User: An arginine sits on a strand of my target, right where a 92-residue minibinder is modelled to dock. The target is a periplasmic protein from Burkholderiaceae, possibly just one domain of it.

Target sequence: MDCTPIEYRGCELSVIVRHLSGEFVATLLIERPGGVRRAIGPFRAFPTAQAAASYAIEYGKAELDGHLAVRGPRVALSS

Starting binder: SFNGLRPKEKVTFIMPHEGNNYRISVEPHKDPFEPEKELYLLRILRLPGADGKEAGKFLEVHFQVPQSEPLTEDVLKQYIRMYEHIHRLAQQ

How do the two fit together?

Reply: The structures and outcomes here are all computed, so each verdict reflects a predicted interface and not an experiment. That arginine is target R37. The binder's fourth strand runs alongside it, with E60 and H62 making backbone hydrogen bonds to the target at R37, A39 and G41. The binder's helix lies against target I16, T27, L29 and P42, while F33, in a binder loop, rests on target Y55, E58 and Y59.

User: What does E60W do in the binder's strand?

Reply: It is predicted to weaken binding. Binder E60 pairs with the backbone of target R37 and A39, whereas the mutant cannot be placed reliably. Backbone bonds alone don't explain a side-chain preference, though a negative charge may suit the nearby arginines.

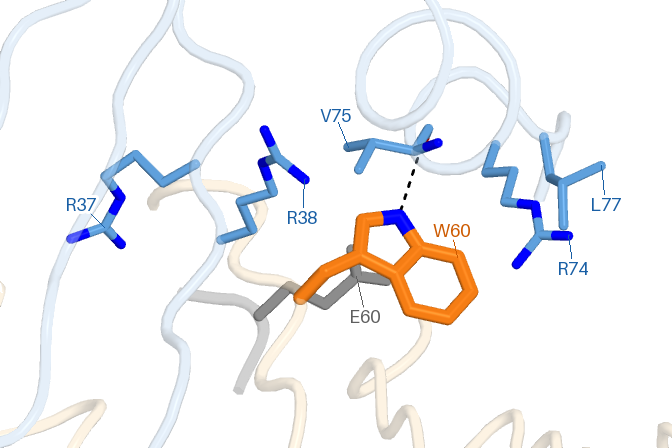
E60W near target R37, R38, R74, V75 and L77, with the old side chain gray, the new one orange and target residues blue. Here and below, any dashes link polar atoms that lie close in one sampled model; a bond that most other predictions lack is treated as absent in the text.

User: And I86E, in the helix?

Reply: This mutant is expected to be a weaker binder than the start. Binder I86 rests against target T27, and with glutamate no dependable pose emerges. A charge may be costly in this partly covered spot.

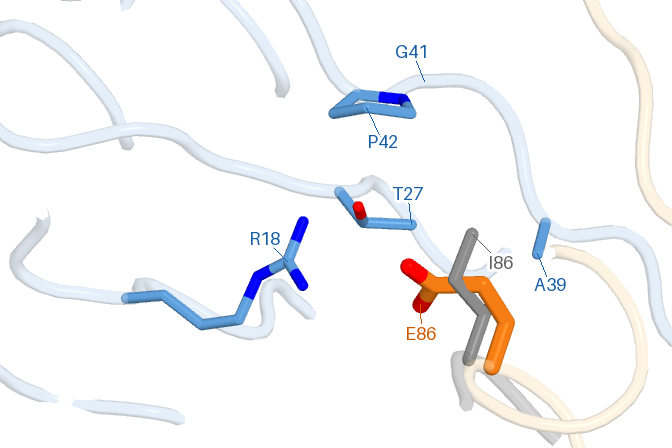
I86E with target R18, T27, A39, G41 and P42.

User: What about E60L?

Reply: By the model, it is less likely to bind. The pairing with target R37 and A39 is no longer predicted with confidence. Leucine and tryptophan both remove the acid, which suggests that its charge or polarity matters.

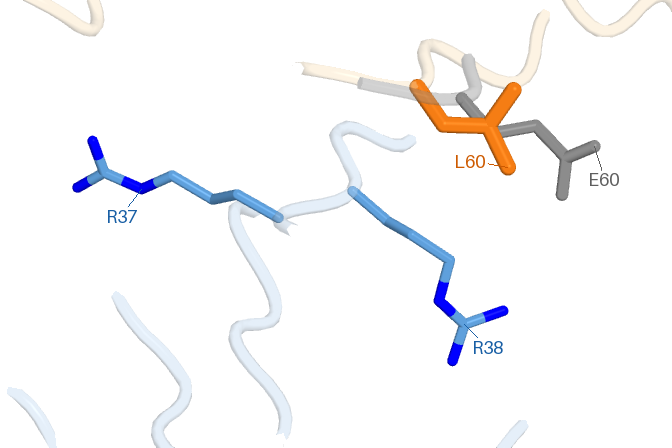
E60L beside target R37 and R38.

User: How does L59A fare, one position earlier?

Reply: The change is predicted to impair binding. Binder L59 lies against target R37 and R38, and the alanine mutant has no reliable pose. A methyl group probably covers too little of that surface.

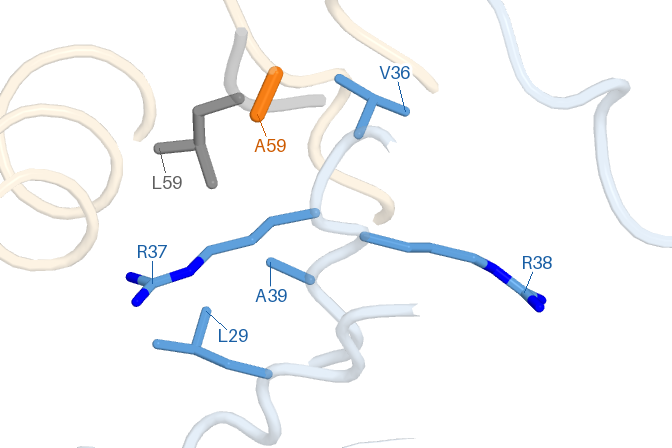
L59A with target L29, V36, R37, R38 and A39.

User: And an acid there, L59D?

Reply: Binding is predicted to weaken. Leucine's packing on target R37 and R38 gives way to an uncertain placement. Arginine has a hydrocarbon stem as well as a charged tip, and this position may need nonpolar contact more than an opposite charge.

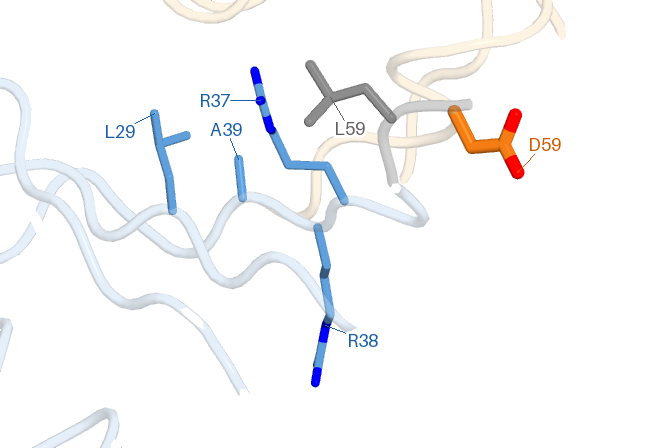
L59D with target L29, R37, R38 and A39.

User: What does L59Q give?

Reply: Another mutant expected to be a weaker binder, so the start remains the best design so far. No trustworthy arrangement replaces the contacts with target R37 and R38. Glutamine is neutral and near leucine's size, but its amide is presumably too polar.

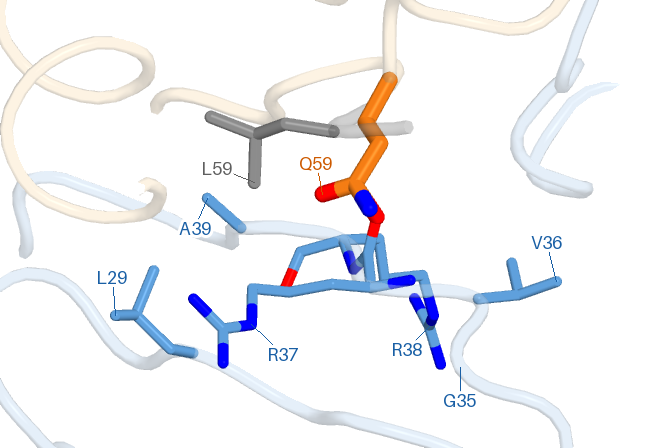
L59Q with target L29 and G35 through A39.

User: What happens with Q91D, at the end of the helix?

Reply: It is predicted to improve binding and is carried forward. Binder Q91 only grazes target R37, whereas D91 forms a salt bridge with it, the likely source of the gain. Binder H62 also picks up contact with target R38.

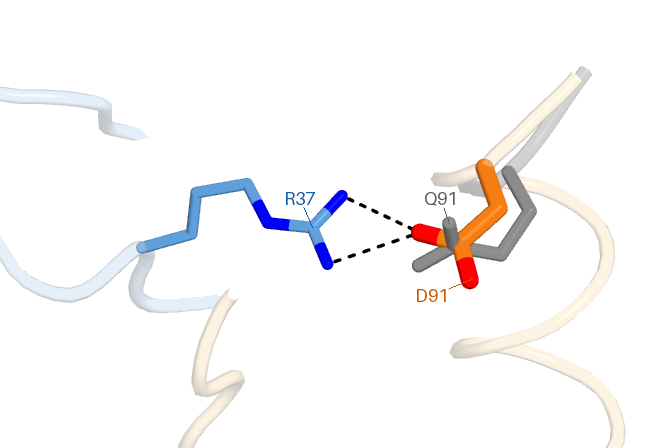
Q91D beside target R37.

User: On that background, what does H62W do?

Reply: Predicted binding is about the same, and histidine stays. Tryptophan keeps the backbone bonds to target A39 and G41 and the packing on R38 and I40, and also reaches target E63. Meanwhile binder F58 loses its backbone bond to target R37, so gain and loss may cancel.

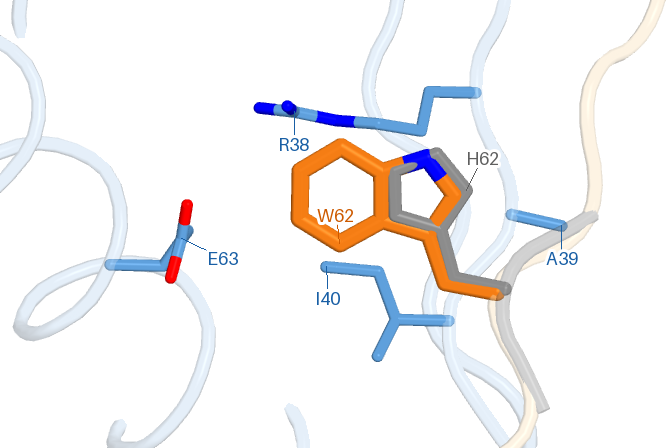
H62W with target R38, A39, I40 and E63.

User: How about L59I?

Reply: The model makes it less likely to bind than the best design so far. Isoleucine still touches target R37 and R38 and adds A39, and binder H85 and L89 gain contact with target R18. However, binder K57 no longer rests on target R37. Branching close to the backbone may fit less well, despite the added contacts.

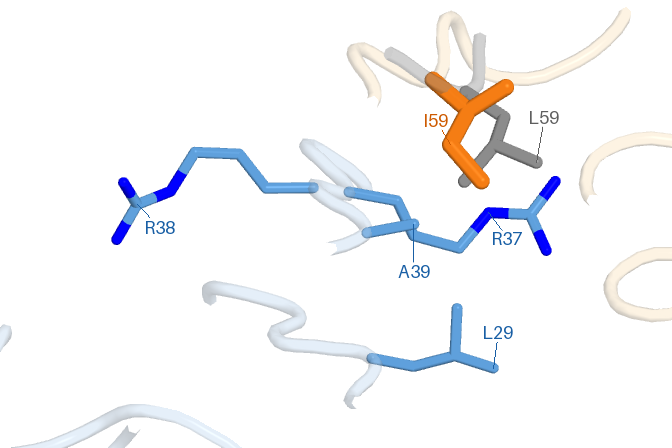
L59I with target L29, R37, R38 and A39.

User: And D91W?

Reply: That is predicted to impair binding. Tryptophan leans on target R37 but cannot keep the salt bridge. The pose shifts: binder H85 meets target R18, while binder K57 loses both its salt bridge with target E31 and its packing on R37. Aromatic contact seems a poor substitute for charge pairing here.

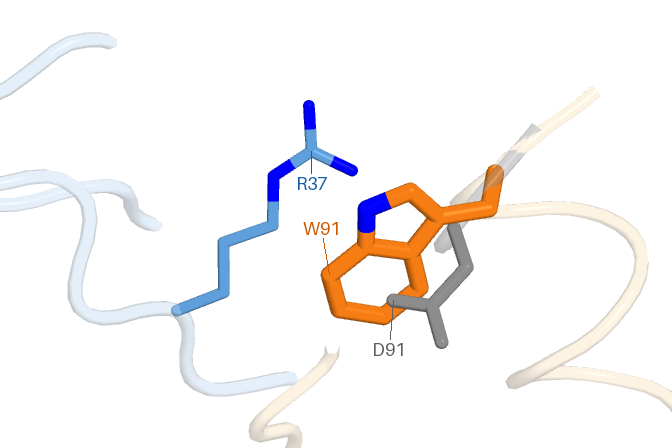
D91W beside target R37.

User: What does L59K do?

Reply: This mutant is expected to be a far weaker binder. Where leucine sits against target R37 and R38, lysine leaves no credible pose. Its positive charge is plausibly repelled by both arginines, on top of the lost leucine fit.

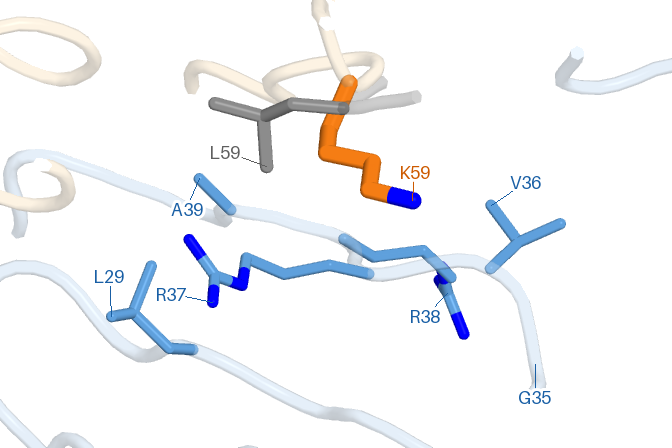
L59K with target L29 and G35 through A39.

User: What about F58P, in the loop before the strand?

Reply: The change is predicted to strengthen binding, and it joins Q91D in the best design so far. Binder F58 has a backbone bond to target R37, which proline merely brushes, and binder H62 loses contact with target R38. These contacts don't explain the gain.

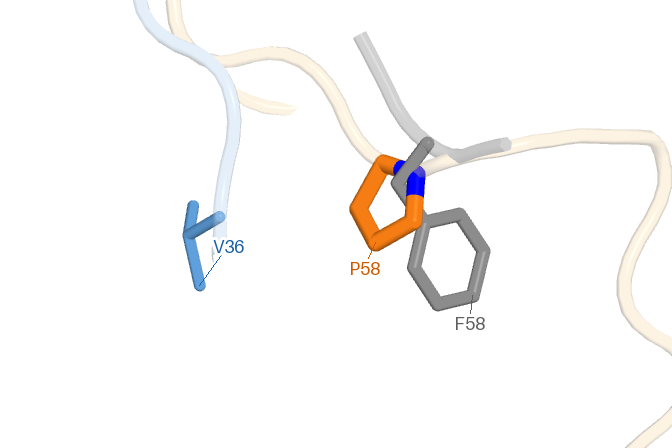
F58P beside target V36.

User: And F33E, in the other contacting loop?

Reply: By the model, it is much less likely to bind. In the best design so far, binder F33 nestles against Y55, E58, Y59 and A62 on the target's helix. Glutamate gives up that patch and only skims target P73. The ring probably serves as a hydrophobic anchor, and an acid may also be repelled by target E58.

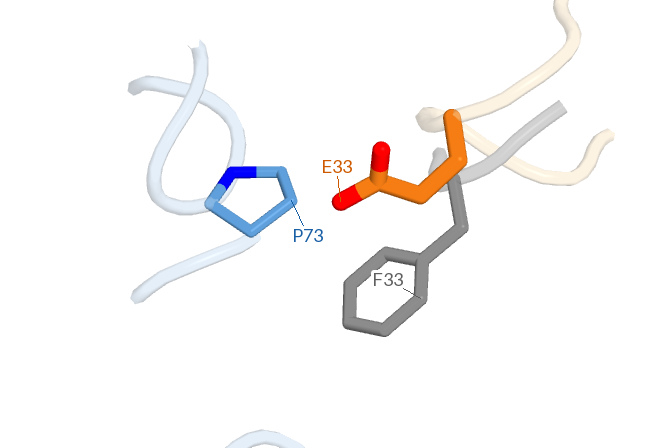
F33E near target P73, with the old binder laid onto the new pose.

User: How does P58D compare?

Reply: It leaves predicted binding essentially unchanged, so proline is kept. In place of proline's glancing contact, aspartate has a backbone hydrogen bond to target R37 and touches V36, and binder H62 regains target R38. Since two such different residues do about equally well, the earlier gain may come from removing phenylalanine.

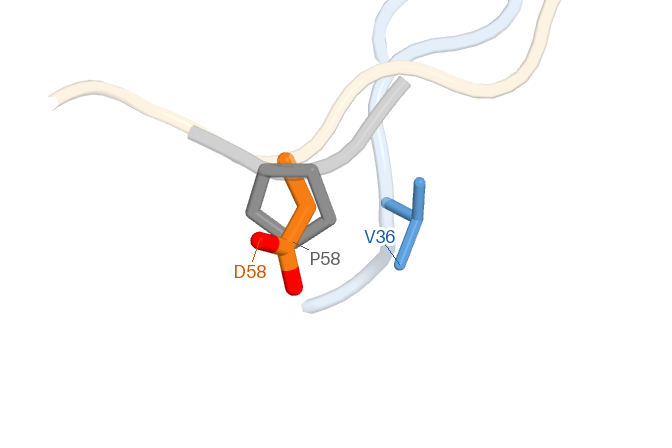
P58D beside target V36.

User: What about I86Q?

Reply: It is predicted to weaken binding. Binder I86 now lies lightly against target T27, A39 and P42, and glutamine makes a hydrogen bond to T27. Binder D31 gains contacts with target Y55 and Y59, as does binder L59 with target A39. The contacts don't account for the loss, but together with I86E it suggests a preference for a nonpolar side chain.

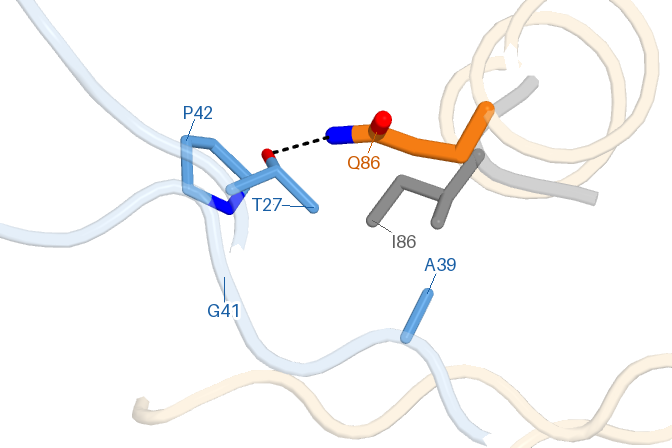
I86Q with target T27, A39, G41 and P42.

User: What does D31E do in the binder's loop?

Reply: It is predicted to impair binding severely. Binder D31 makes only faint contact with target Y55 and Y59, yet the mutant cannot be docked with confidence. So light a contact doesn't explain so large an effect, though the longer side chain might disturb the loop carrying binder F33.

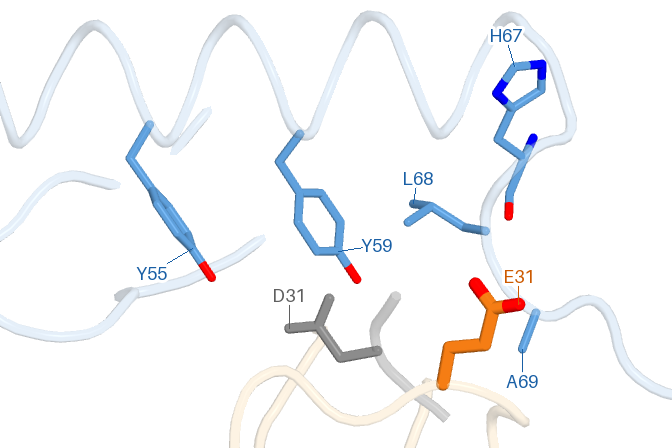
D31E laid onto the earlier design's pose, with target Y55, Y59, H67, L68 and A69.

User: And H85E, in the helix?

Reply: This mutant is expected to be a stronger binder and becomes the best design so far. Binder H85 simply rests against target R18, while glutamate forms a salt bridge with it. As at binder position 91, pairing an acid with an arginine is the likely benefit. Binder D31 and H62 also settle against target Y59 and R38, respectively.

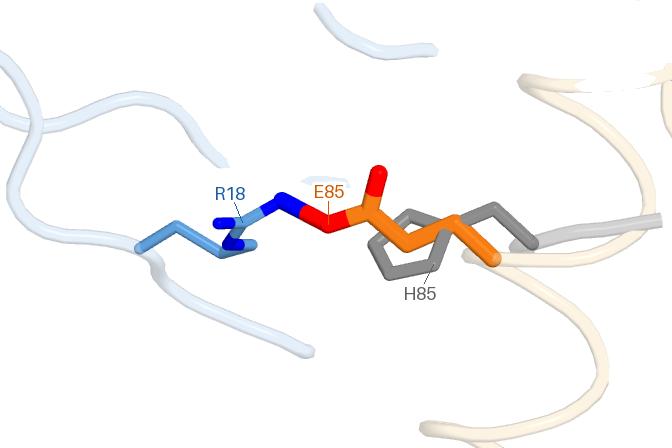
H85E beside target R18.

User: What happens with L59Y?

Reply: Binding is predicted to weaken sharply. Tyrosine keeps contact with target R37 but trades R38 for L29, and binder D31 comes away from target Y59. The ring is probably the wrong size and shape for a space that suits leucine.

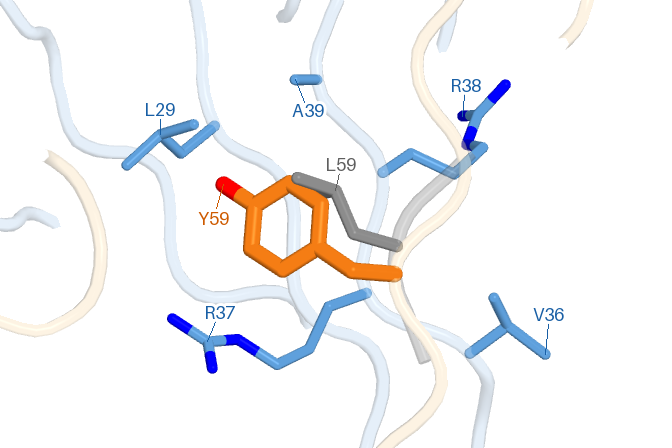
L59Y with target L29, V36, R37, R38 and A39.

User: Which design is best overall?

Reply: The one carrying F58P/H85E/Q91D. It is expected to be a far stronger binder than the start, and its interface is predicted with confidence.

Final sequence: SFNGLRPKEKVTFIMPHEGNNYRISVEPHKDPFEPEKELYLLRILRLPGADGKEAGKPLEVHFQVPQSEPLTEDVLKQYIRMYEEIHRLADQ

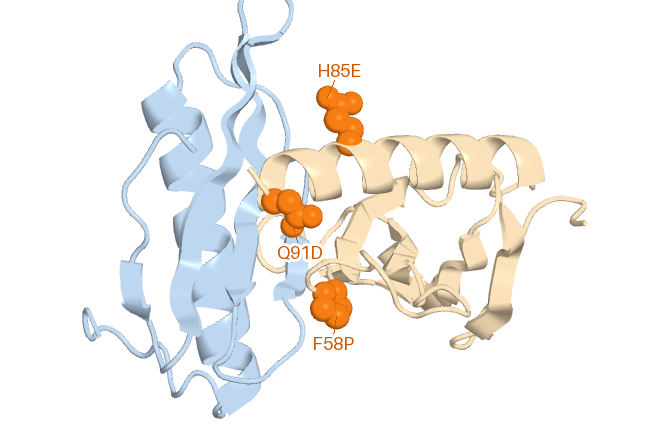
The final complex, with the target pale blue, the binder pale orange and the side chains of F58P/H85E/Q91D as orange spheres.

User: So what does this target want from a binder?

Reply: The predictions favor a strand whose positions 60 and 62 pair with the backbone of target R37, A39 and G41, supported by phenylalanine at binder position 33 against the target's helix. On the binder's helix, they favor acids at 85 and 91, meeting target R18 and R37, and nonpolar isoleucine at 86. In the binder's strand, glutamate is preferred at 60, and leucine at 59 outranks every replacement tried. There is more freedom at 62, which accepts histidine or tryptophan, and at 58, which accepts proline or aspartate.

On the binder, the predictions argue against large nonpolar replacements for E60 or D91, polar residues at 86, an acid at 33 and lengthening D31. At 59, lysine and tyrosine fare especially badly, and even aspartate is disfavored despite the neighboring arginines. Acids appear to help where they can reach an arginine's charged tip without displacing close nonpolar packing.